The surface this binder covered was a mixed one: strands and loops of the target, with charged side chains of both signs set beside leucine, valine, proline and phenylalanine. The target was a WxL domain-containing protein from Streptosporangiaceae, and the binder was a nanobody. Both structures and outcomes came from computation: each result below is a predicted change in binding, and none was measured.

Target sequence: MTLTELTSSFTLTGVPRDVVTTAAPVTMRVTTNNFAGYTVTVQPTTPNLLPSIAGSTDVIPASLLEVSGPAQVGTFTPLNPGTPVVVDTKPSASASTGDVIANNYRITIPFVRPDIYRGTLNYIATTL

Starting binder, the first template: QVQLVESGGGLVQAGASLRLSCAASGSTFDSSTADMGWYRQAPGKQRELVAAIILRHNYANYADSVKGRFTISRDRAKNMVYLQMNSLKPEDTAVYYCNFLKKEGSYKTESWGQGTQVTVSS

Computed backbone of the complex, before any changes:
């Protein structure tokens, strides 16, 4: 099984109290011939998105980021540093060319100092 | 439509505490994109955001001028949002407004209360 062609980055831009969503989805390709199927999960690598300006102590909790993949069925689920969020589940093998999976991200911008807040997300595909 | 009613303002001496209350009515506290905020406006100044709570996450955040002194909280069962104001300063004198904001895509629903006066004497 392989997870390939994962979007490498995305940016959400706004001012405090804006609700912003990805303009283009995060996409990836899952290829497996395992007939039991697979899951795809996402988890932030750190509990906070970190500021870029030297000396700033403002952070944004990674759990303010929300994801919507096929498993969310049109809703958004907050990320969790302690527990991966399931974004897709399929009880069968992928198509022979792979399954393309799209995720969108949403955040309500908190009242923090203007900055670029960064974090890293881990995507994991697992056979069932 | 959300309706908001503030209460709890008054005249106090510097260093005192006050608790403002905002009663919300309507079916909006369960929205995934809703938040509540407290604004204030002193005479001759622009209205400024003081504290906000993102309802889905129960996540509170504050203007630098009030961090450590003010606390926003909510009681979901009563549809109430509170602003606990400690260590009040004359600079905190203003009309305080409760605000509801819901954004979904390009859709925005916003409501304001009538305001409650807070006066802090030196």
């Amino acid at each position: 099984m392989t997870l390939t062609e994962l979007t490498s980055s995305f940016t959400l831009t706004g001012v405090p109290r804006d609700v912003v969503t990805t303009a283009a989805p995060v996409t990836m390709r899952v290829t497996t011939n395992n007939f039991a199927g697979y899951t795809v999960t996402v988890q932030p690598t750190t509990p906070n998105l970190l500021p870029s300006i030297a000396g700033s102590t403002d952070v944004i909790p990674a759990s303010l980021l929300e994801v919507s993949g096929p498993a969310q069925v049109g809703t958004f689920t907050p990320l969790n540093p302690g527990t991966p969020v399931v974004v897709d589940t399929k009880p069968s093998a992928s198509a022979s060319t792979g399954d393309v999976i799209a995720n969108n991200y949403r955040i309500t911008i908190p009242f923090v100092r203007p900055d670029i807040y960064r974090g890293t997300l881990n995507y994991i595909a697992t056979t069932l | 439509q959300v309706q908001l009613v503030e209460s709890g303002g008054g005249l106090v001496q510097a260093g005192a505490s006050l608790r403002l209350s905002c009663a919300a009515s309507g079916s909006t506290f369960d929205s995934s994109t809703a938040d509540m905020g407290w604004y204030r406006q002193a005479p001759g100044k622009q209205r400024e955001l003081v504290a906000a709570i993102i309802l889905r996450h129960n996540y509170a955040n504050y203007a630098d001028s009030v961090k450590g002194r003010f606390t926003i909280s909510r009681d979901r069962a009563k549809n109430m949002v509170y602003l606990q104001m400690n260590s009040l300063k004359p600079e905190d004198t203003a009309v305080y407004y409760c605000n509801f904001l819901k954004k979904e895509g390009s859709y925005k629903t916003e409501s304001w209360g009538q305001g409650t006066q807070v006066t802090v004497s030196s």

Numbering ran sequentially along each chain, not by an antibody scheme. Each variant was built on the template, meaning the best design so far, and replaced it only if predicted to bind better.

The first variant carried Asp35Arg in CDR1 and Arg56Gln in CDR2. Asp35 formed a salt bridge with the target's Arg17. Arg56 paired with the target's Glu66, hydrogen-bonded to the backbone of its Phe76 and lay against its Pro78, though it also sat near the like-charged Arg106. Asp35Arg with Arg56Gln and predicted binding to the target: sharply downward. The model gave no dependable placement for the complex, so new contacts could not be read. Arg35 would probably have set positive charge against the target's Arg17. The template stayed as it was.

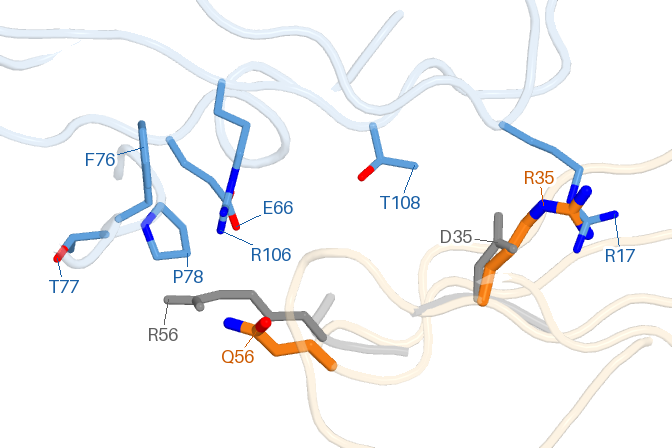
Asp35Arg and Arg56Gln near the target's Arg17, Glu66 and Pro78, laid onto the template's pose, with old side chains gray, new ones orange and target residues blue. In every panel, a dashed line is a polar contact in that particular model; the text goes by what most predictions agree on, which may be fewer bonds.

The next variant paired Asp35Glu with Tyr59Asp. Asp35 still held its salt bridge to the target's Arg17, while Tyr59, in CDR2, rested on the target's Pro61, Leu64 and Pro110. If these mutations were made, predicted binding of this binder to the target would probably be severely compromised. Again no trustworthy arrangement emerged. Glutamate kept the negative charge at 35, but aspartate at 59 probably suited that greasy surface poorly. The template was kept.

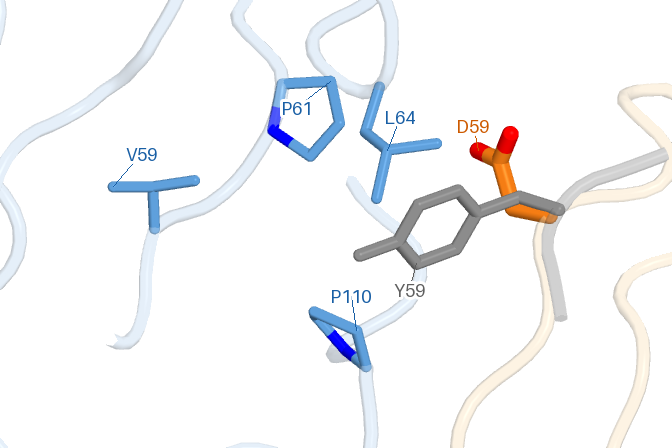
Tyr59Asp beside the target's Pro61, Leu64 and Pro110, laid onto the template's pose.

Thr33Val and His57Asn came next. Thr33, in CDR1, lay against the target's Val19. His57, in CDR2, covered the target's Leu64, Glu66 and Pro78 and hydrogen-bonded to Glu66 and to the backbone of Ser63. The pair, compared with the template, was predicted to reduce affinity for the target by a wide margin. The predicted complex was too uncertain to interpret. Asparagine, smaller than histidine, may have covered Leu64 and Pro78 less well, but the two mutations were not separated. The template did not change.

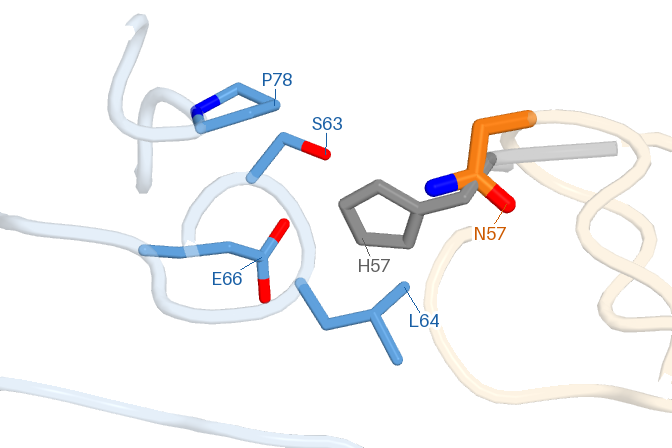
His57Asn beside the target's Ser63, Leu64, Glu66 and Pro78.

Two CDR2 mutations followed, Arg56Tyr and Tyr59Asp. They replaced the arginine that bridged to the target's Glu66 and the tyrosine that sat on its Pro61, Leu64 and Pro110. Swapping in both was expected to leave the binder a much weaker binder of the target. No reliable interface was modelled. Tyrosine has no positive charge to offer Glu66, and aspartate has no aromatic ring to offer the prolines; either loss could have mattered. The template remained in place.

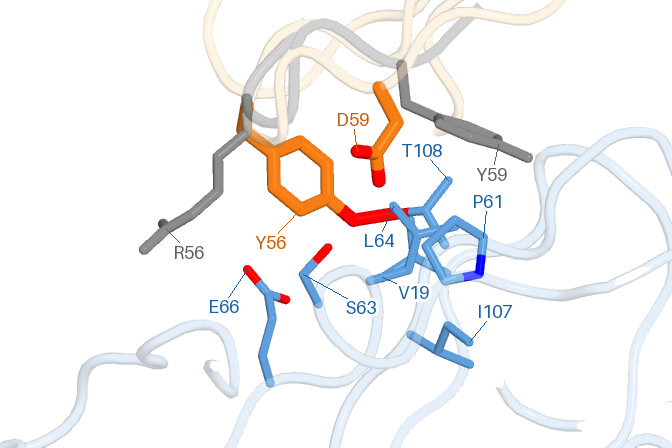
Arg56Tyr and Tyr59Asp near the target's Pro61, Leu64 and Glu66.

The variant after that changed Asn58Asp in CDR2 and Lys102Gln in CDR3. Neither original residue had a steady contact with the target. Relative to the template, this pair was predicted to bind better, by a plain margin. Neither new side chain reached the target either. Elsewhere, the backbone of Asp35 gained a hydrogen bond to the target's Arg17, while Lys103 lost a salt bridge with its Asp18. That exchange did not clearly explain the gain. Both mutations were carried forward into a new template.

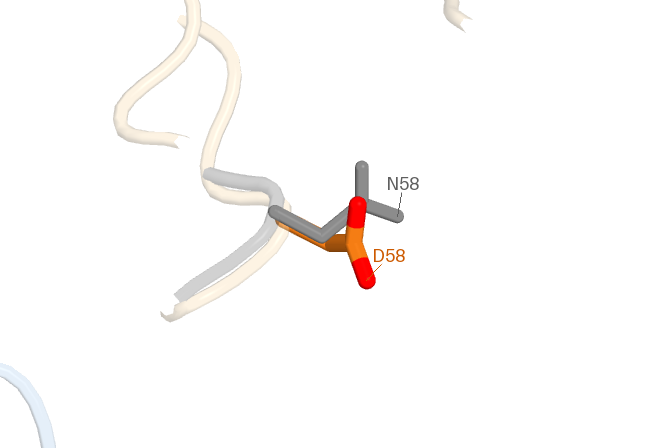
Asn58Asp in CDR2, with no target residue close enough to be drawn.

Thr28Ser and Asp35Thr, both in CDR1, were made on that template. Thr28 had no steady contact, whereas Asp35 held the target's Arg17 through its salt bridge and its backbone hydrogen bond. Here's my read on Thr28Ser with Asp35Thr: probably a large gain in predicted affinity. Ser28 still touched nothing steadily. Thr35 kept the backbone bond, added a side-chain hydrogen bond and lay against Arg17. Lys103 regained its salt bridge with the target's Asp18, and Ile54 reached its Pro110, although His57 lost its bond to Glu66. A small, uncharged hydroxyl side chain may simply have fitted better here than a charged one. This variant became the template.

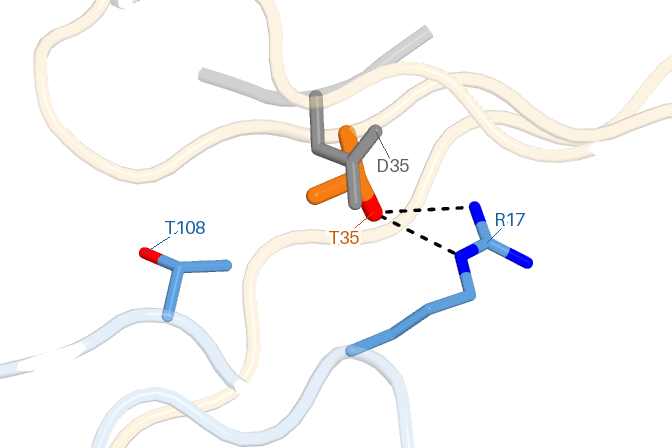
Asp35Thr beside the target's Arg17 and Thr108.

Next came Thr35Val with Asn61Phe. Thr35 had just been seen bonding to the target's Arg17; Asn61, in CDR2, hydrogen-bonded to the backbone of the target's Phe111 and lay against its ring. Thr35Val plus Asn61Phe and predicted binding to the target: steeply downward. Val35 still touched Arg17 but lost both hydrogen bonds, and Phe61 covered Pro110 and Phe111 without the bond to the backbone. Asp64 of the binder also lost its salt bridge with the target's Arg113. Polar groups seemed to be missed, though the pair left open which mutation cost more. The template was retained.

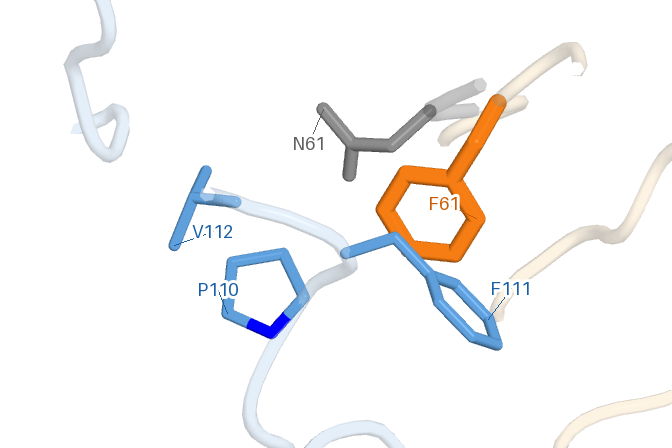
Asn61Phe beside the target's Pro110, Phe111 and Val112.

Thr35Asp and Phe100Tyr were then combined. The first brought back the original aspartate in place of the threonine bonded to the target's Arg17; the second altered a CDR3 ring that only grazed that arginine. If both were made, predicted binding of this binder to the target would probably be heavily compromised. Asp35 formed its salt bridge again but lost the backbone hydrogen bond, and Tyr100 made no steady contact. His57 even gained bonds to Glu66 and to the backbone of Ser63. The charge pair evidently did not make up for what was lost, but the contacts did not account for so large a drop. The template held.

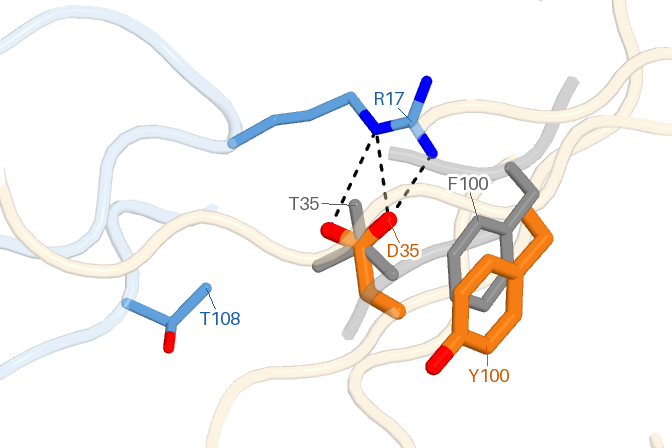
Thr35Asp and Phe100Tyr near the target's Arg17 and Thr108.

Met36Tyr, in CDR1, was joined by Thr109Ile, in CDR3. Met36 made only slight contact with the target's Arg17, and Thr109 made none that lasted. The two mutations, compared with the template, were predicted to enhance affinity for the target, plainly rather than dramatically. Tyr36 still only brushed Arg17, and Ile109 stayed clear of the target. The contacts gave no reason for the gain, and nothing showed which mutation brought it. Both entered the template.

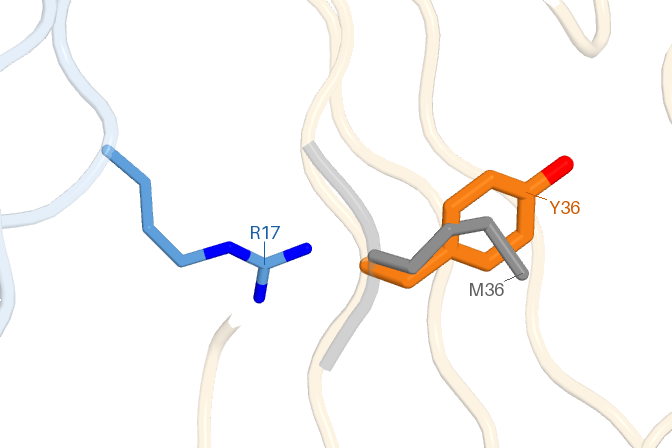
Met36Tyr beside the target's Arg17.

In CDR3, Leu101Thr and Gly105Phe were tested together. Leu101 lay against the target's Arg17, and Gly105 just brushed its Val19. Swapping in the pair was expected to leave the binder a far weaker binder of the target. The modelled complex could not be relied on. Threonine offers less nonpolar surface than leucine, and phenylalanine is far bulkier than glycine, so either may have disturbed the loop. The template was unchanged.

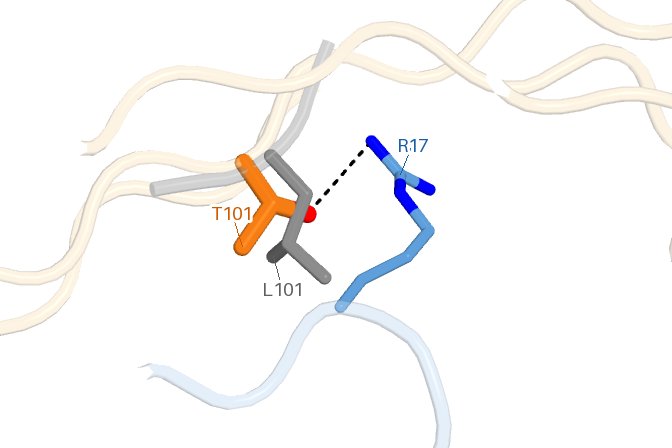
Leu101Thr beside the target's Arg17.

Asn99Tyr and Glu104Ile also fell in CDR3. Asn99 hydrogen-bonded to the target's Arg17 through both backbone and side chain; Glu104 rested on the target's Val19 and hydrogen-bonded to its Thr21. Relative to the template, this variant was predicted to bind much worse. No firm pose was available to show what replaced those contacts. An isoleucine side chain cannot hydrogen-bond to Thr21, which may be part of the answer. The template stood.

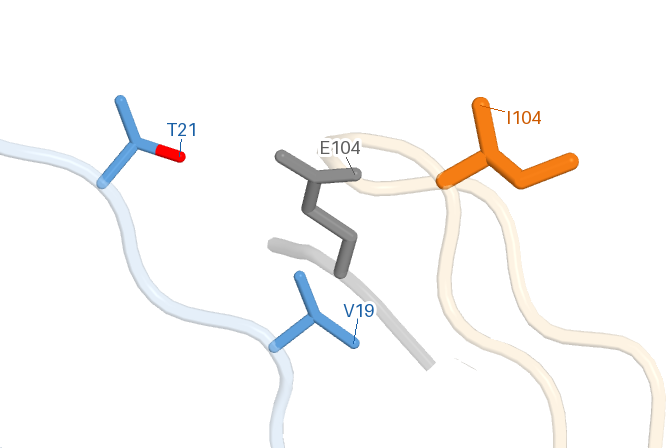
Glu104Ile beside the target's Val19 and Thr21, laid onto the template's pose.

The following variant held Tyr36Phe and Tyr59Gln. Tyr36 grazed the target's Arg17, while Tyr59 still covered its Pro61, Leu64 and Pro110. Here's my read on Tyr36Phe with Tyr59Gln: probably a severe loss in predicted affinity. The binder was modelled in a different pose, with Gln59 lying against the target's Val86 and bonding to its backbone, and Phe36 without steady contact. Glutamine lacks the aromatic ring that had covered the original patch, which may have loosened the binder's hold there. The template was not replaced.

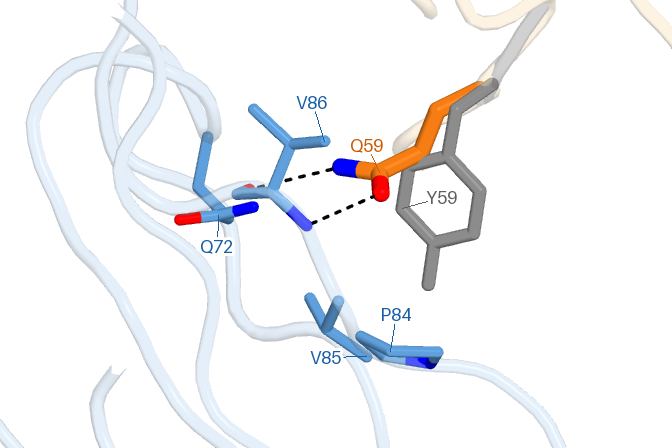
Tyr59Gln near the target's Gln72, Pro84, Val85 and Val86, with the template's binder laid onto the variant's pose.

Ala52Gly and His57Asn, both in CDR2, came next. Ala52 touched the target's Phe111, and His57 covered its Leu64, Glu66 and Pro78. Ala52Gly plus His57Asn and predicted binding to the target: strongly downward. Gly52 lost its steady contact, and Asn57 only skimmed Ser63 and Leu64. New contacts from Ile54, Tyr59 and Asn61 did not offset this. Both replacements were smaller, so lost coverage was a likely cause. The template carried on.

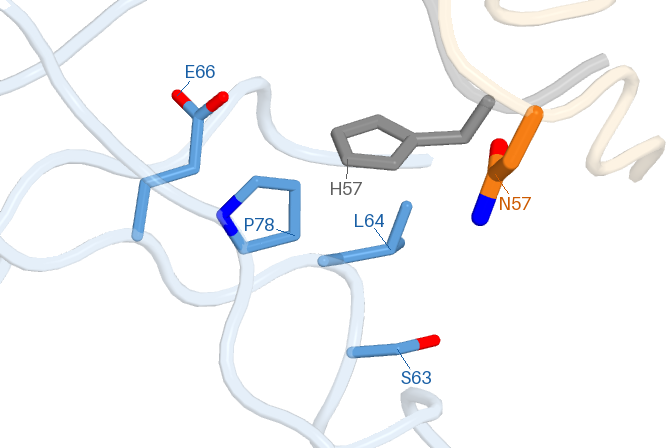
His57Asn beside the target's Ser63, Leu64, Glu66 and Pro78.

Thr35Ser was then paired with Tyr36Met, which restored the original methionine. Thr35 made its two hydrogen bonds to the target's Arg17, and Tyr36 only grazed it. If both were made, predicted binding of this binder to the target would probably be untouched. Ser35 kept both bonds, and Met36 touched Arg17 just as lightly. Serine shares threonine's hydroxyl, which probably explains why it was tolerated. With no gain, the template stayed.

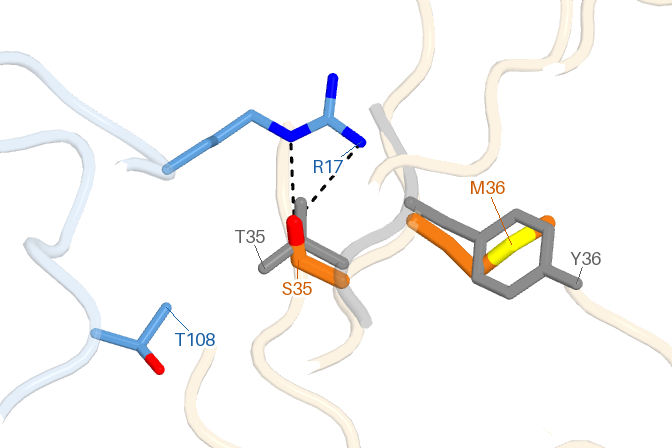
Thr35Ser and Tyr36Met near the target's Arg17 and Thr108.

Thr35Asp returned, this time with Lys103Arg in CDR3. Thr35 was bonded to the target's Arg17; Lys103 formed a salt bridge with its Asp18 and a backbone-to-backbone hydrogen bond with Val19. The pair, compared with the template, was predicted to reduce affinity for the target greatly. Both new residues formed salt bridges, Asp35 with Arg17 and Arg103 with Asp18, but the backbone bonds from 35 and 103 were gone. Keeping the charges paired was apparently not enough. The template was left alone.

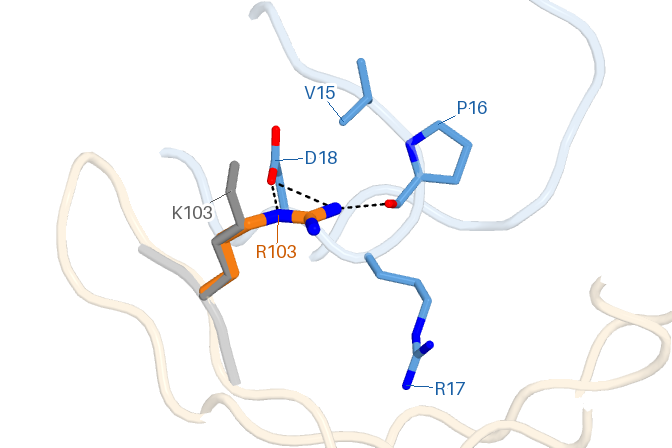
Lys103Arg near the target's Val15, Arg17 and Asp18.

Asn99Phe and Phe100Trp were introduced side by side in CDR3. Asn99 bonded twice to the target's Arg17, and Phe100 barely reached it. Swapping in both was expected to leave the binder a drastically weaker binder of the target. The prediction settled on no clear complex. Phenylalanine's side chain cannot hydrogen-bond to Arg17 as asparagine's did, a plausible cost. The template persisted.

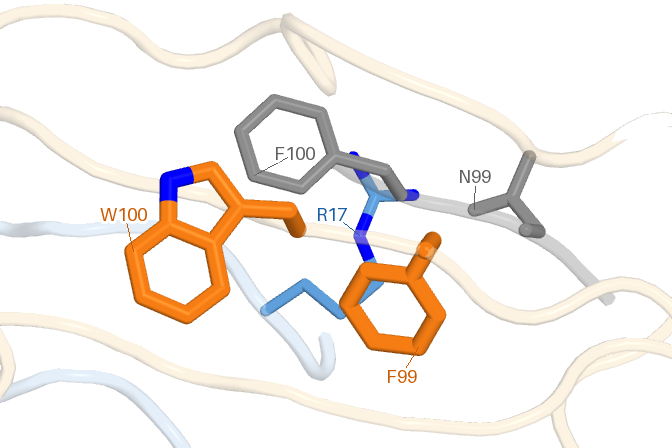
Asn99Phe and Phe100Trp beside the target's Arg17.

Gly37Tyr, in CDR1, was combined with Gly105Phe, in CDR3. The two glycines only skirted the target's Arg17 and Val19, respectively. Relative to the template, this variant was predicted to bind far worse. Tyr37 did gain contact with Arg17 and Phe111, but Thr35 lost both its hydrogen bonds to Arg17, and Phe105 found no steady partner. The bulk added at 37 may have displaced the neighboring threonine. The template again went unreplaced.

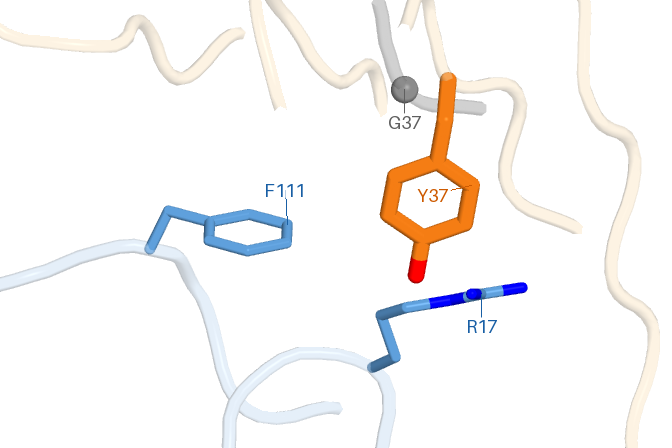
Gly37Tyr beside the target's Arg17 and Phe111.

The best design was therefore the template set by Met36Tyr and Thr109Ile, which also carried Asn58Asp, Lys102Gln, Thr28Ser and Asp35Thr. It was predicted to bind far better than the starting binder.

Final binder: QVQLVESGGGLVQAGASLRLSCAASGSSFDSSTATYGWYRQAPGKQRELVAAIILRHDYANYADSVKGRFTISRDRAKNMVYLQMNSLKPEDTAVYYCNFLQKEGSYKIESWGQGTQVTVSS

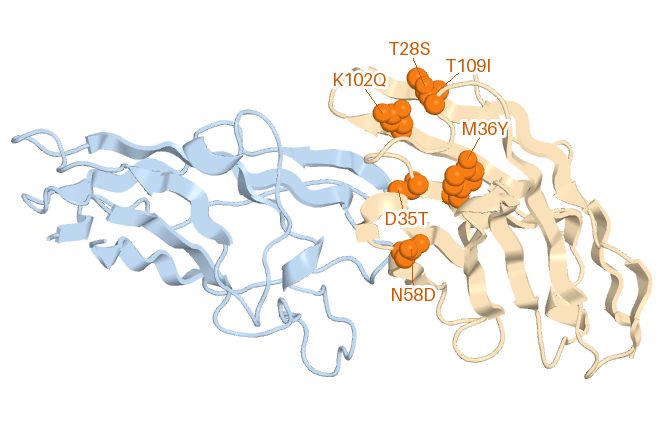
The whole final complex, with the target pale blue, the binder pale orange and the side chains that differ from the start shown as orange spheres.

For this target, the predictions favored a small hydroxyl side chain at binder position 35, facing the target's Arg17. Threonine arrived with a large gain and serine was tolerated, while valine and a return to aspartate came with large losses, always alongside a second mutation. Asn99 appeared to support the same arginine, and Leu101 lay against it. In CDR2, the predictions favored a positive charge at 56 for the target's Glu66, histidine at 57 over the smaller asparagine, and an aromatic ring at 59 over Pro61, Leu64 and Pro110; aspartate and glutamine at 59 appeared only in losing pairs. Asn61, bonded to the backbone of Phe111, looked worth keeping, as did Lys103 facing Asp18 and Glu104 facing Thr21. The predictions counseled against trading these polar contacts for greasy bulk, and against large side chains at Gly37 and Gly105, though no test isolated either glycine. Mutations away from the contact surface, at 58, 102 and 109, accompanied gains that the contacts did not explain, so they offered a weaker lesson than the interface itself.